# Designing a minibinder against a glutaredoxin

An arginine sits on a loop of the glutaredoxin from Candidatus Lokiarchaeota, offering a partner a positive charge, a long side chain to lean on and backbone groups for hydrogen bonding. The same site includes several lysines and phenylalanines. Here a 94-residue minibinder is mutated against this surface.

Target sequence: MYEDIDFIEEDGKIATNELTVFALSTCGFCRRGLNFLRENEVKFRYVYVDKIDIEKKSKIKESLKKKFNRRVAFPFLVCNDEKAIVGFVKSDWEEICGL

Starting binder: ENALIIIIEGLTDKEVDKAKKFYKKYKKKYDIDVEIDEDENGKKAVIIQIGGDDVEKKSKKLKDKVGDGDKGKVFHIPNDDGISLDDVLDIILN

Structure prediction before any mutation:
């Protein structure tokens, strides 16, 4: 699903789950989500979908929508390729990180 | 501290323009972000994320109009006679 995407990897002491964040570089809530993970020393990877090819962005959005049966809104957090959280819902992000 | 996420479906081009103007006018005053999304069929939606001190009050107003959202935090608005883009924008302002 994500094979052609150059994710940015950020290390962290909390690595209970494999976390992938799809974000927009112009989105304040996206920045808050990424900073939340950084501040809590959570391991994750991310990509700014507005900074990659439009065809790749469209494929990502379609794949996420089909796999998780949800309209894609950013930030879009994927956990272990099994669960998705739409938007920076801090309490849900805390739960997924074991915080 | 939780964001409130509102997804409004089935918008006309005029309504999309209205949402964009609202975001431009109020993004510095309110803790909001507005994204426009279009599916493969050309159907348009607006995704609004709301933070700040009044999130609980605004969430209650939405619940009163459409019932509980997904975990009380993600609301899907059909943009019909019951609740529309204008109703959502009024809730953000008031």
């Amino acid at each position: 699903m994500y094979e052609d995407i150059d994710f940015i990897e950020e290390d962290g002491k909390i690595a209970t789950n494999e976390l992938t964040v799809f974000a927009l570089s112009t989105c304040g809530f996206c920045r808050r989500g990424l900073n939340f993970l950084r501040e809590n020393e959570v391991k994750f990877r991310y990509v700014y979908v507005d900074k990659i090819d439009i065809e790749k962005k469209s494929k990502i959005k379609e794949s996420l929508k089909k796999k998780f049966n949800r309209r894609v809104a950013f930030p879009f957090l994927v956990c272990n390729d099994e669960k998705a959280i739409v938007g920076f819902v801090k309490s849900d992000w805390e739960e997924i990180c074991g915080l | 501290e939780n964001a409130l996420i509102i997804i409004i479906e089935g918008l006309t081009d005029k309504e999309v323009d209205k949402a964009k103007k609202f975001y431009k006018k109020y993004k510095k005053k309110y803790d909001i972000d507005v994204e426009i999304d279009e599916d493969e069929n050309g159907k348009k939606a607006v995704i609004i994320q709301i933070g700040g001190d009044d999130v609980e009050k605004k969430s209650k107003k939405l619940k009163d109009k459409v019932g509980d959202g997904d975990k009380g935090k993600v609301f899907h608005i059909p943009n019909d006679d019951g609740i529309s883009l204008d109703d959502v924008l009024d809730i953000i302002l008031n």

All structures and outcomes come from a predictive model, and no binding has been measured. Each mutant is built from, and compared with, the best design so far, called the reference. Mutations are always in the binder, and they carry forward only when a mutant becomes the reference.

## 1. Positions 2, 45, 72 and 73

The mutations are asparagine 2 to aspartate, alanine 45 to serine, glycine 72 to asparagine and lysine 73 to valine. Asn2 hydrogen-bonds to target Lys90 and Ser91, Ala45 grazes target Arg71, Gly72 has no steady contact, and Lys73 meets target Val89, Ser91 and Asp92.

Predicted affinity is essentially unchanged, so the starting design remains the reference. Asp2 keeps the hydrogen bonds and Ser45 adds one to Arg71. Val73 retains only Val89, but binder Lys71 takes over the salt bridge to Asp92, perhaps compensating.

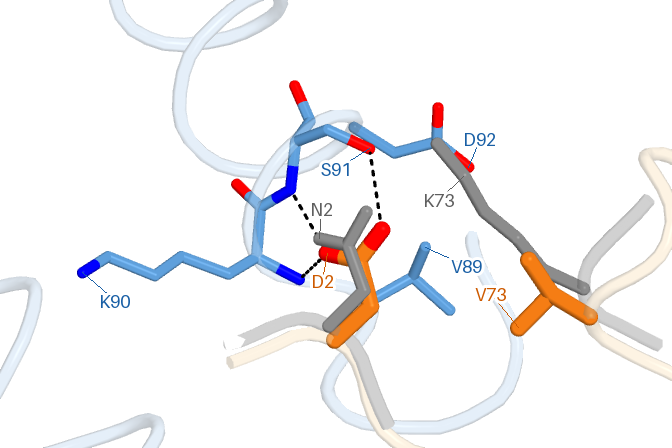
Asparagine 2 to aspartate and lysine 73 to valine, with old side chains gray, new ones orange and target Val89, Lys90, Ser91 and Asp92 blue. In every panel, a dashed line is a polar contact in that particular model; some don't hold up in repeat predictions, and the text doesn't count them.

## 2. Position 35

Glutamate 35 to glutamine removes the charge from a strand 2 residue lying against target Phe74.

This mutant is predicted to bind far more tightly and becomes the reference. Gln35 contacts target Ala73 as well as Phe74 and hydrogen-bonds to the Phe74 backbone, while binder Asp37 gains bonds to target Lys65 and Arg71. A neutral amide probably costs less to shield from water than a carboxylate.

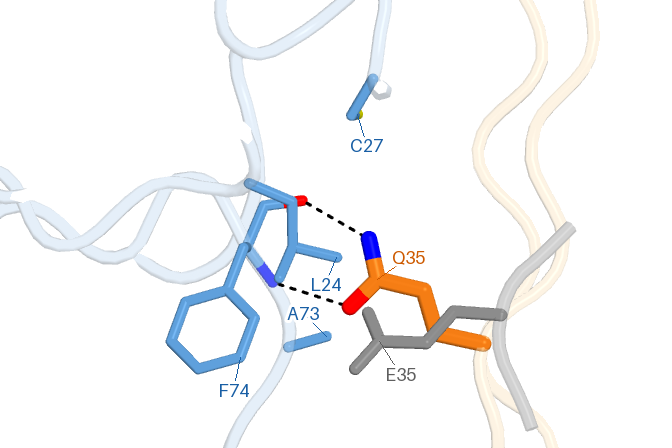
Glutamate 35 to glutamine, with target Leu24, Cys27, Ala73 and Phe74.

## 3. Positions 5, 45, 67 and 73

This mutant combines isoleucine 5 to leucine, alanine 45 to serine, glycine 67 to lysine and lysine 73 to valine. Ile5, on strand 1, rests on target Gly87 and Val89, Ala45 on target Arg71, and Lys73 on Val89 while bonding to target Ser91. Gly67 has no lasting contact.

It is a poorer predicted binder. Leu5 only skims the target, Ser45 loses Arg71 and Val73 loses the hydrogen bond. Leucine's different branching may fit less well, although no mutant isolates it.

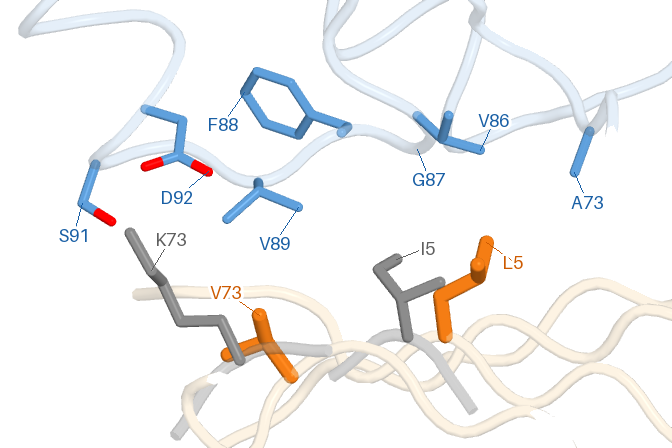
Isoleucine 5 to leucine and lysine 73 to valine, with target Gly87, Val89 and Ser91.

## 4. Position 37

Aspartate 37 to serine alters a strand 2 residue that forms salt bridges with target Lys61, Lys65 and Arg71.

Predicted affinity falls. Ser37 manages only a hydrogen bond to Arg71, and binder Lys43 loses its backbone bond to that arginine. A neutral hydroxyl seems a poor substitute for a negative charge within this positive cluster.

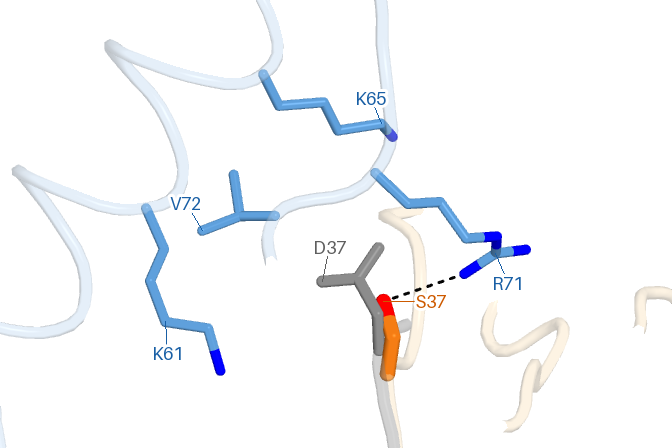
Aspartate 37 to serine, with target Lys61, Lys65 and Arg71.

## 5. Positions 33, 43 and 74

Here the mutations are aspartate 33 to histidine, lysine 43 to aspartate and valine 74 to threonine. Asp33, on strand 2, touches target Phe29, the Lys43 backbone bonds to target Arg71, and Val74 makes no steady contact.

Together they are expected to help, and all three enter the reference. His33 reaches target Cys27 as well as Phe29, and Asp43 keeps the backbone bond. A ring may suit this nonpolar patch, and an acid the surroundings of Arg71, but the credit cannot be divided.

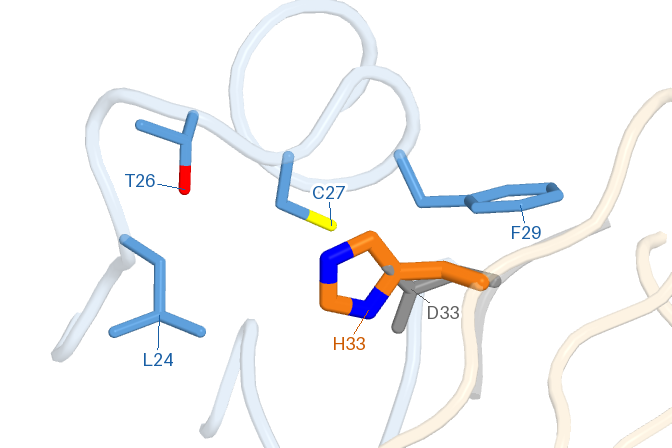
Aspartate 33 to histidine, with target Cys27 and Phe29.

## 6. Position 71

Lysine 71 to histidine changes a binder loop residue that pairs with target Asp92 and Glu95.

The mutant scores about level with the reference, which stays. His71 merely brushes Asp92. The lost salt bridges are probably worth little, as is common where water competes for the charges.

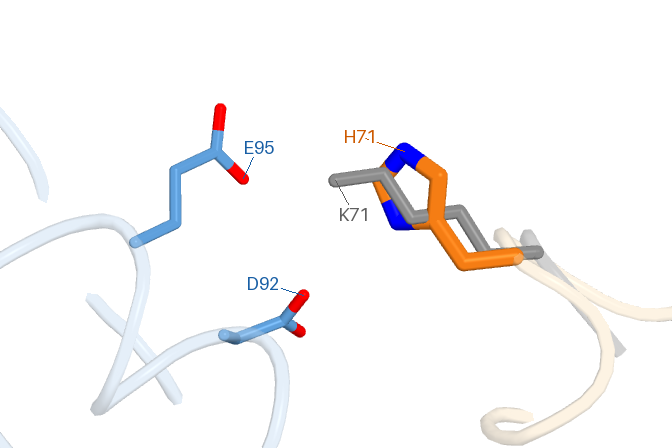
Lysine 71 to histidine, with target Asp92 and Glu95.

## 7. Positions 3, 9 and 49

Alanine 3 to isoleucine comes with glutamate 9 to methionine and glutamine 49 to glutamate. Ala3 and Gln49 touch target Phe29, and Glu9 pairs with target Arg71. From strand 3, Gln49 also hydrogen-bonds to the backbone of target Phe74 and Phe88.

Predicted affinity falls sharply. Ile3 gains nonpolar contacts, but Met9 loses the salt bridge, and Glu49 and binder Asn2 lose their bonds to the target backbone. One plausible cause is that a carboxylate cannot donate hydrogen bonds as an amide does.

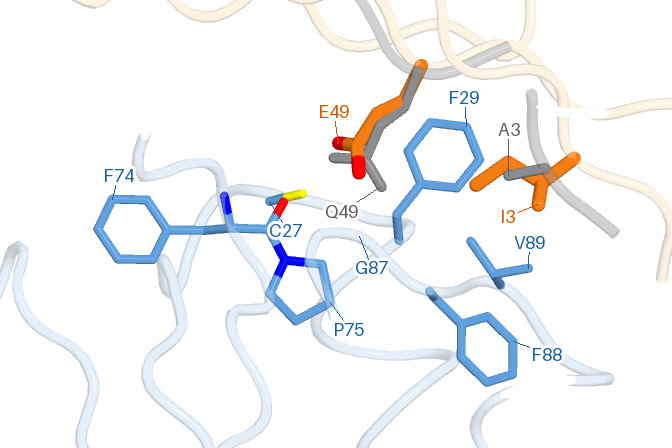
Glutamine 49 to glutamate and alanine 3 to isoleucine, with target Phe29, Phe74 and Phe88.

## 8. Positions 3, 5, 32 and 59

The mutations are alanine 3 to glycine, isoleucine 5 to valine, isoleucine 32 to phenylalanine and serine 59 to alanine. Ala3 lies against target Phe29, which Ile32 just reaches, and Ile5 covers target Gly87 and Val89. Ser59, on helix 2, has no steady contact.

This is a better predicted binder and the new reference. Val5 keeps the same partners, Gly3 grazes target Phe88 and Val89, and Phe32 remains marginal. Smaller residues at 3 and 5 may ease the fit, but the contacts offer no clear explanation.

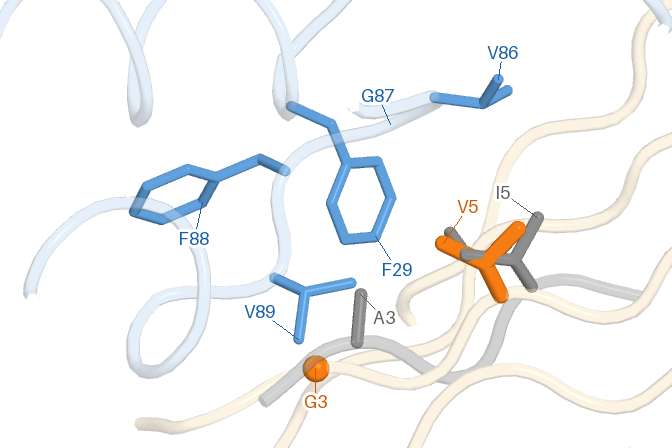
Isoleucine 5 to valine and alanine 3 to glycine, with target Phe29, Gly87, Phe88 and Val89.

## 9. Positions 37, 39 and 44

This mutant carries aspartate 37 to isoleucine, aspartate 39 to glycine and lysine 44 to glutamate. Asp37 bridges target Lys65 and Arg71, while the other two only brush Arg71.

It is predicted to bind much more weakly. Ile37 leans on Arg71 without any salt bridge, and binder Glu38 loses its backbone bond to Lys65. As with serine, the missing charge at 37 is a likely cause.

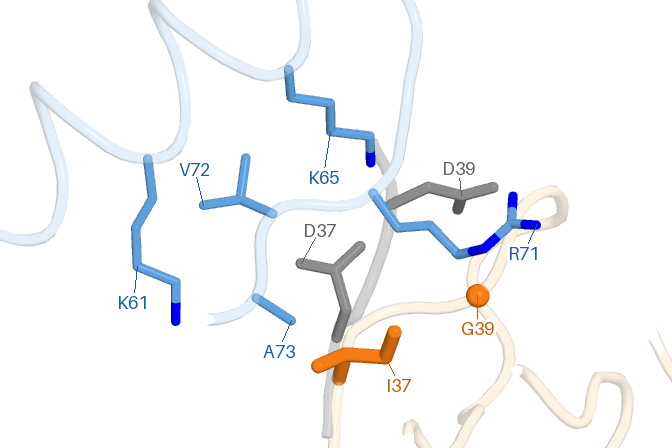
Aspartate 37 to isoleucine and aspartate 39 to glycine, with target Lys61, Lys65 and Arg71.

## 10. Position 35

Glutamine 35 to glutamate restores the starting residue where Gln35 contacts target Ala73 and Phe74 and bonds to the Phe74 backbone.

The reversal is expected to hurt greatly. Glu35 keeps those contacts, including the hydrogen bond, although binder Asp37 loses its backbone bond to target Arg71. This suggests that glutamine's advantage lies mainly in being neutral: similar contacts can conceal very different costs of shedding water.

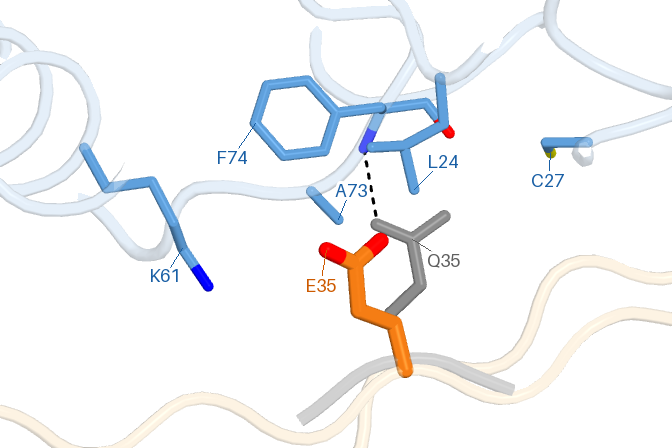
Glutamine 35 to glutamate, with target Lys61, Ala73 and Phe74.

## 11. Positions 43, 50 and 51

Aspartate 43 to glutamine accompanies isoleucine 50 to tryptophan and glycine 51 to phenylalanine. The Asp43 backbone bonds to target Arg71. Ile50 and Gly51 lightly touch target Phe29, and Gly51 also grazes target Arg32.

The mutant scores far below the reference. Gln43 keeps the bond, Trp50 has no steady contact, and Phe51 settles against target Phe29 and Phe88. These contacts do not explain the drop, though the added bulk might strain the binder's own strand and loop.

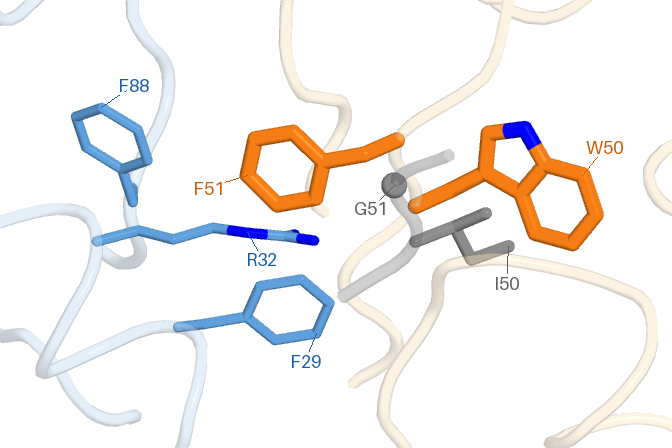
Glycine 51 to phenylalanine and isoleucine 50 to tryptophan, with target Phe29, Arg32 and Phe88.

## 12. Positions 9, 38 and 43

The mutations are glutamate 9 to aspartate, glutamate 38 to tryptophan and aspartate 43 to glutamine. Glu9 pairs with target Arg71, while the backbones of Glu38 and Asp43 bond to target Lys65 and Arg71 respectively.

Predicted affinity falls. All these interactions survive, so the cause is uncertain. Removing two negative charges may weaken the broader attraction to the positive cluster.

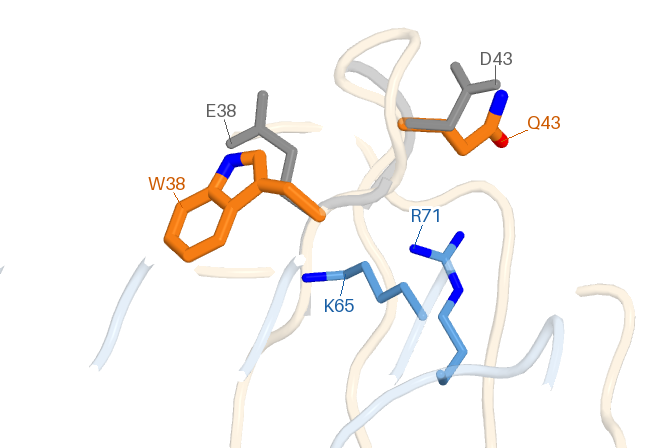
Glutamate 38 to tryptophan and aspartate 43 to glutamine, with target Lys65 and Arg71.

## 13. Positions 32, 37, 39 and 47

This mutant joins phenylalanine 32 to tyrosine, aspartate 37 to glutamate, aspartate 39 to tyrosine and isoleucine 47 to valine. Asp37 holds target Lys65 and Arg71, Ile47 rests on target Ala73, and Phe32 and Asp39 graze target Phe29 and Arg71 respectively.

It is a much poorer predicted binder. Glu37 turns to target Lys61 and Phe74, Tyr39 engages target Arg71 and Val72, and binder Glu38 and Asp43 lose their backbone bonds. Length may matter alongside charge at 37, though the other mutations could contribute.

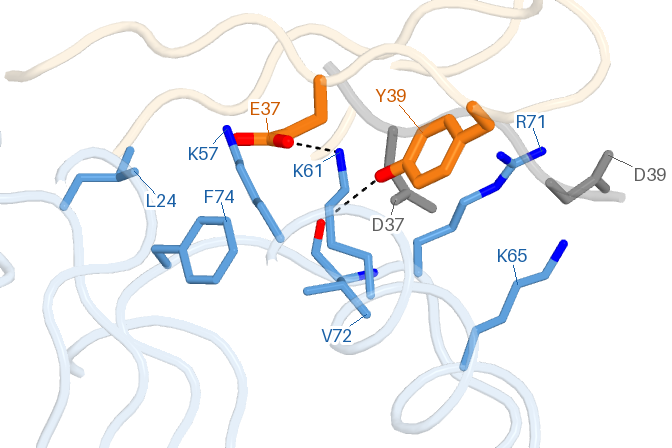
Aspartate 37 to glutamate and aspartate 39 to tyrosine, with target Lys61, Arg71, Val72 and Phe74.

## 14. Position 45

Alanine 45 to tryptophan enlarges a strand 3 residue that sits against target Arg71.

Predicted affinity falls steeply. Trp45 touches target Ala73 as well as Arg71, but binder Asp37 loses its backbone bond and packing with Arg71 and trades target Lys65 for Lys61. The large ring probably crowds the arrangement around the arginine.

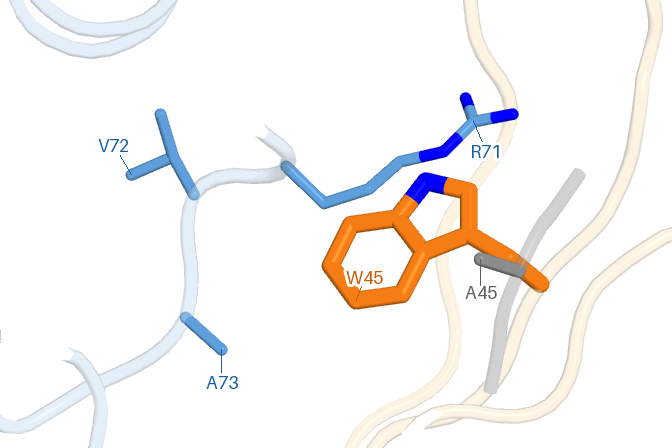
Alanine 45 to tryptophan, with target Arg71, Val72 and Ala73.

## 15. Position 45

Alanine 45 to arginine replaces the same methyl group beside target Arg71 with a long, positive side chain.

The mutant is predicted to bind far more weakly. Arg45 brings its charge close to target Lys65 and Arg71, and binder Gln35 loses its packing against target Ala73 and Phe74. Bulk is the likely problem shared with tryptophan, here joined by repulsion.

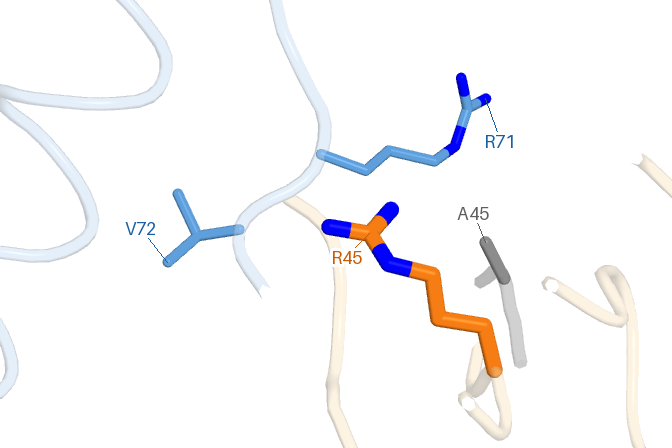
Alanine 45 to arginine, with target Arg71 and Val72.

## 16. Position 69

Glycine 69 to lysine changes a loop residue with no steady target contact.

Predicted affinity hardly moves, and the reference stays. Lys69 finds no partner either. Binder Lys71 loses its salt bridges to target Asp92 and Glu95, again suggesting that they matter little.

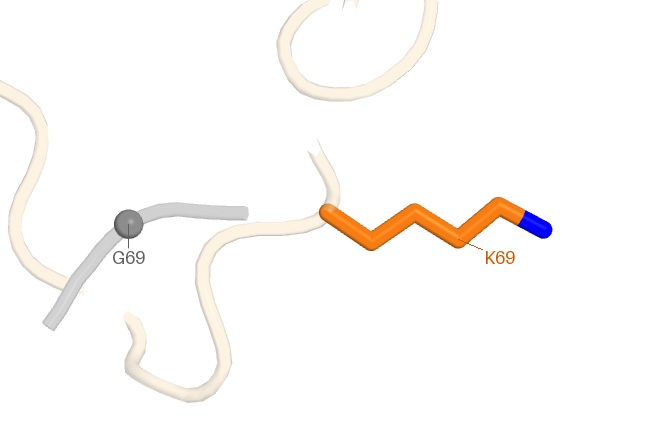
Glycine 69 to lysine, with the old binder laid onto the new pose and no target residue near enough to draw.

## What this target wants

The best design overall is mutant 8, predicted to bind far more tightly than the start. It has accumulated Gln35 from mutant 2, His33, Asp43 and Thr74 from mutant 5, and its own Gly3, Val5, Phe32 and Ala59.

Final binder: ENGLVIIIEGLTDKEVDKAKKFYKKYKKKYDFHVQIDEDENGDKAVIIQIGGDDVEKKAKKLKDKVGDGDKGKTFHIPNDDGISLDDVLDIILN

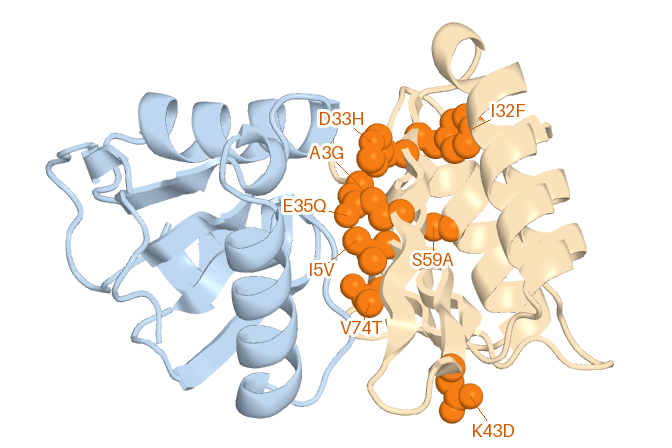
The final complex, with the target pale blue, the binder pale orange and side chains that differ from the start as orange spheres.

The clearest preferences come from single mutations. The predictions favor a neutral amide at binder position 35, against target Ala73 and Phe74, an aspartate at 37, facing target Lys65 and Arg71, and a small residue at 45 that leaves the arginine room.

Less certainly, the combined mutations point to glutamine at 49 for bonding to the target backbone, histidine at 33 beside target Cys27 and Phe29, a beta-branched residue at 5 over target Gly87 and Val89, and acids at 9, 38 and 43. Salt bridges to target Asp92 and Glu95 appear dispensable.

Above all, the predictions favor designs that avoid a carboxylate at 35, the loss of Asp37, and a bulky or positive side chain at 45.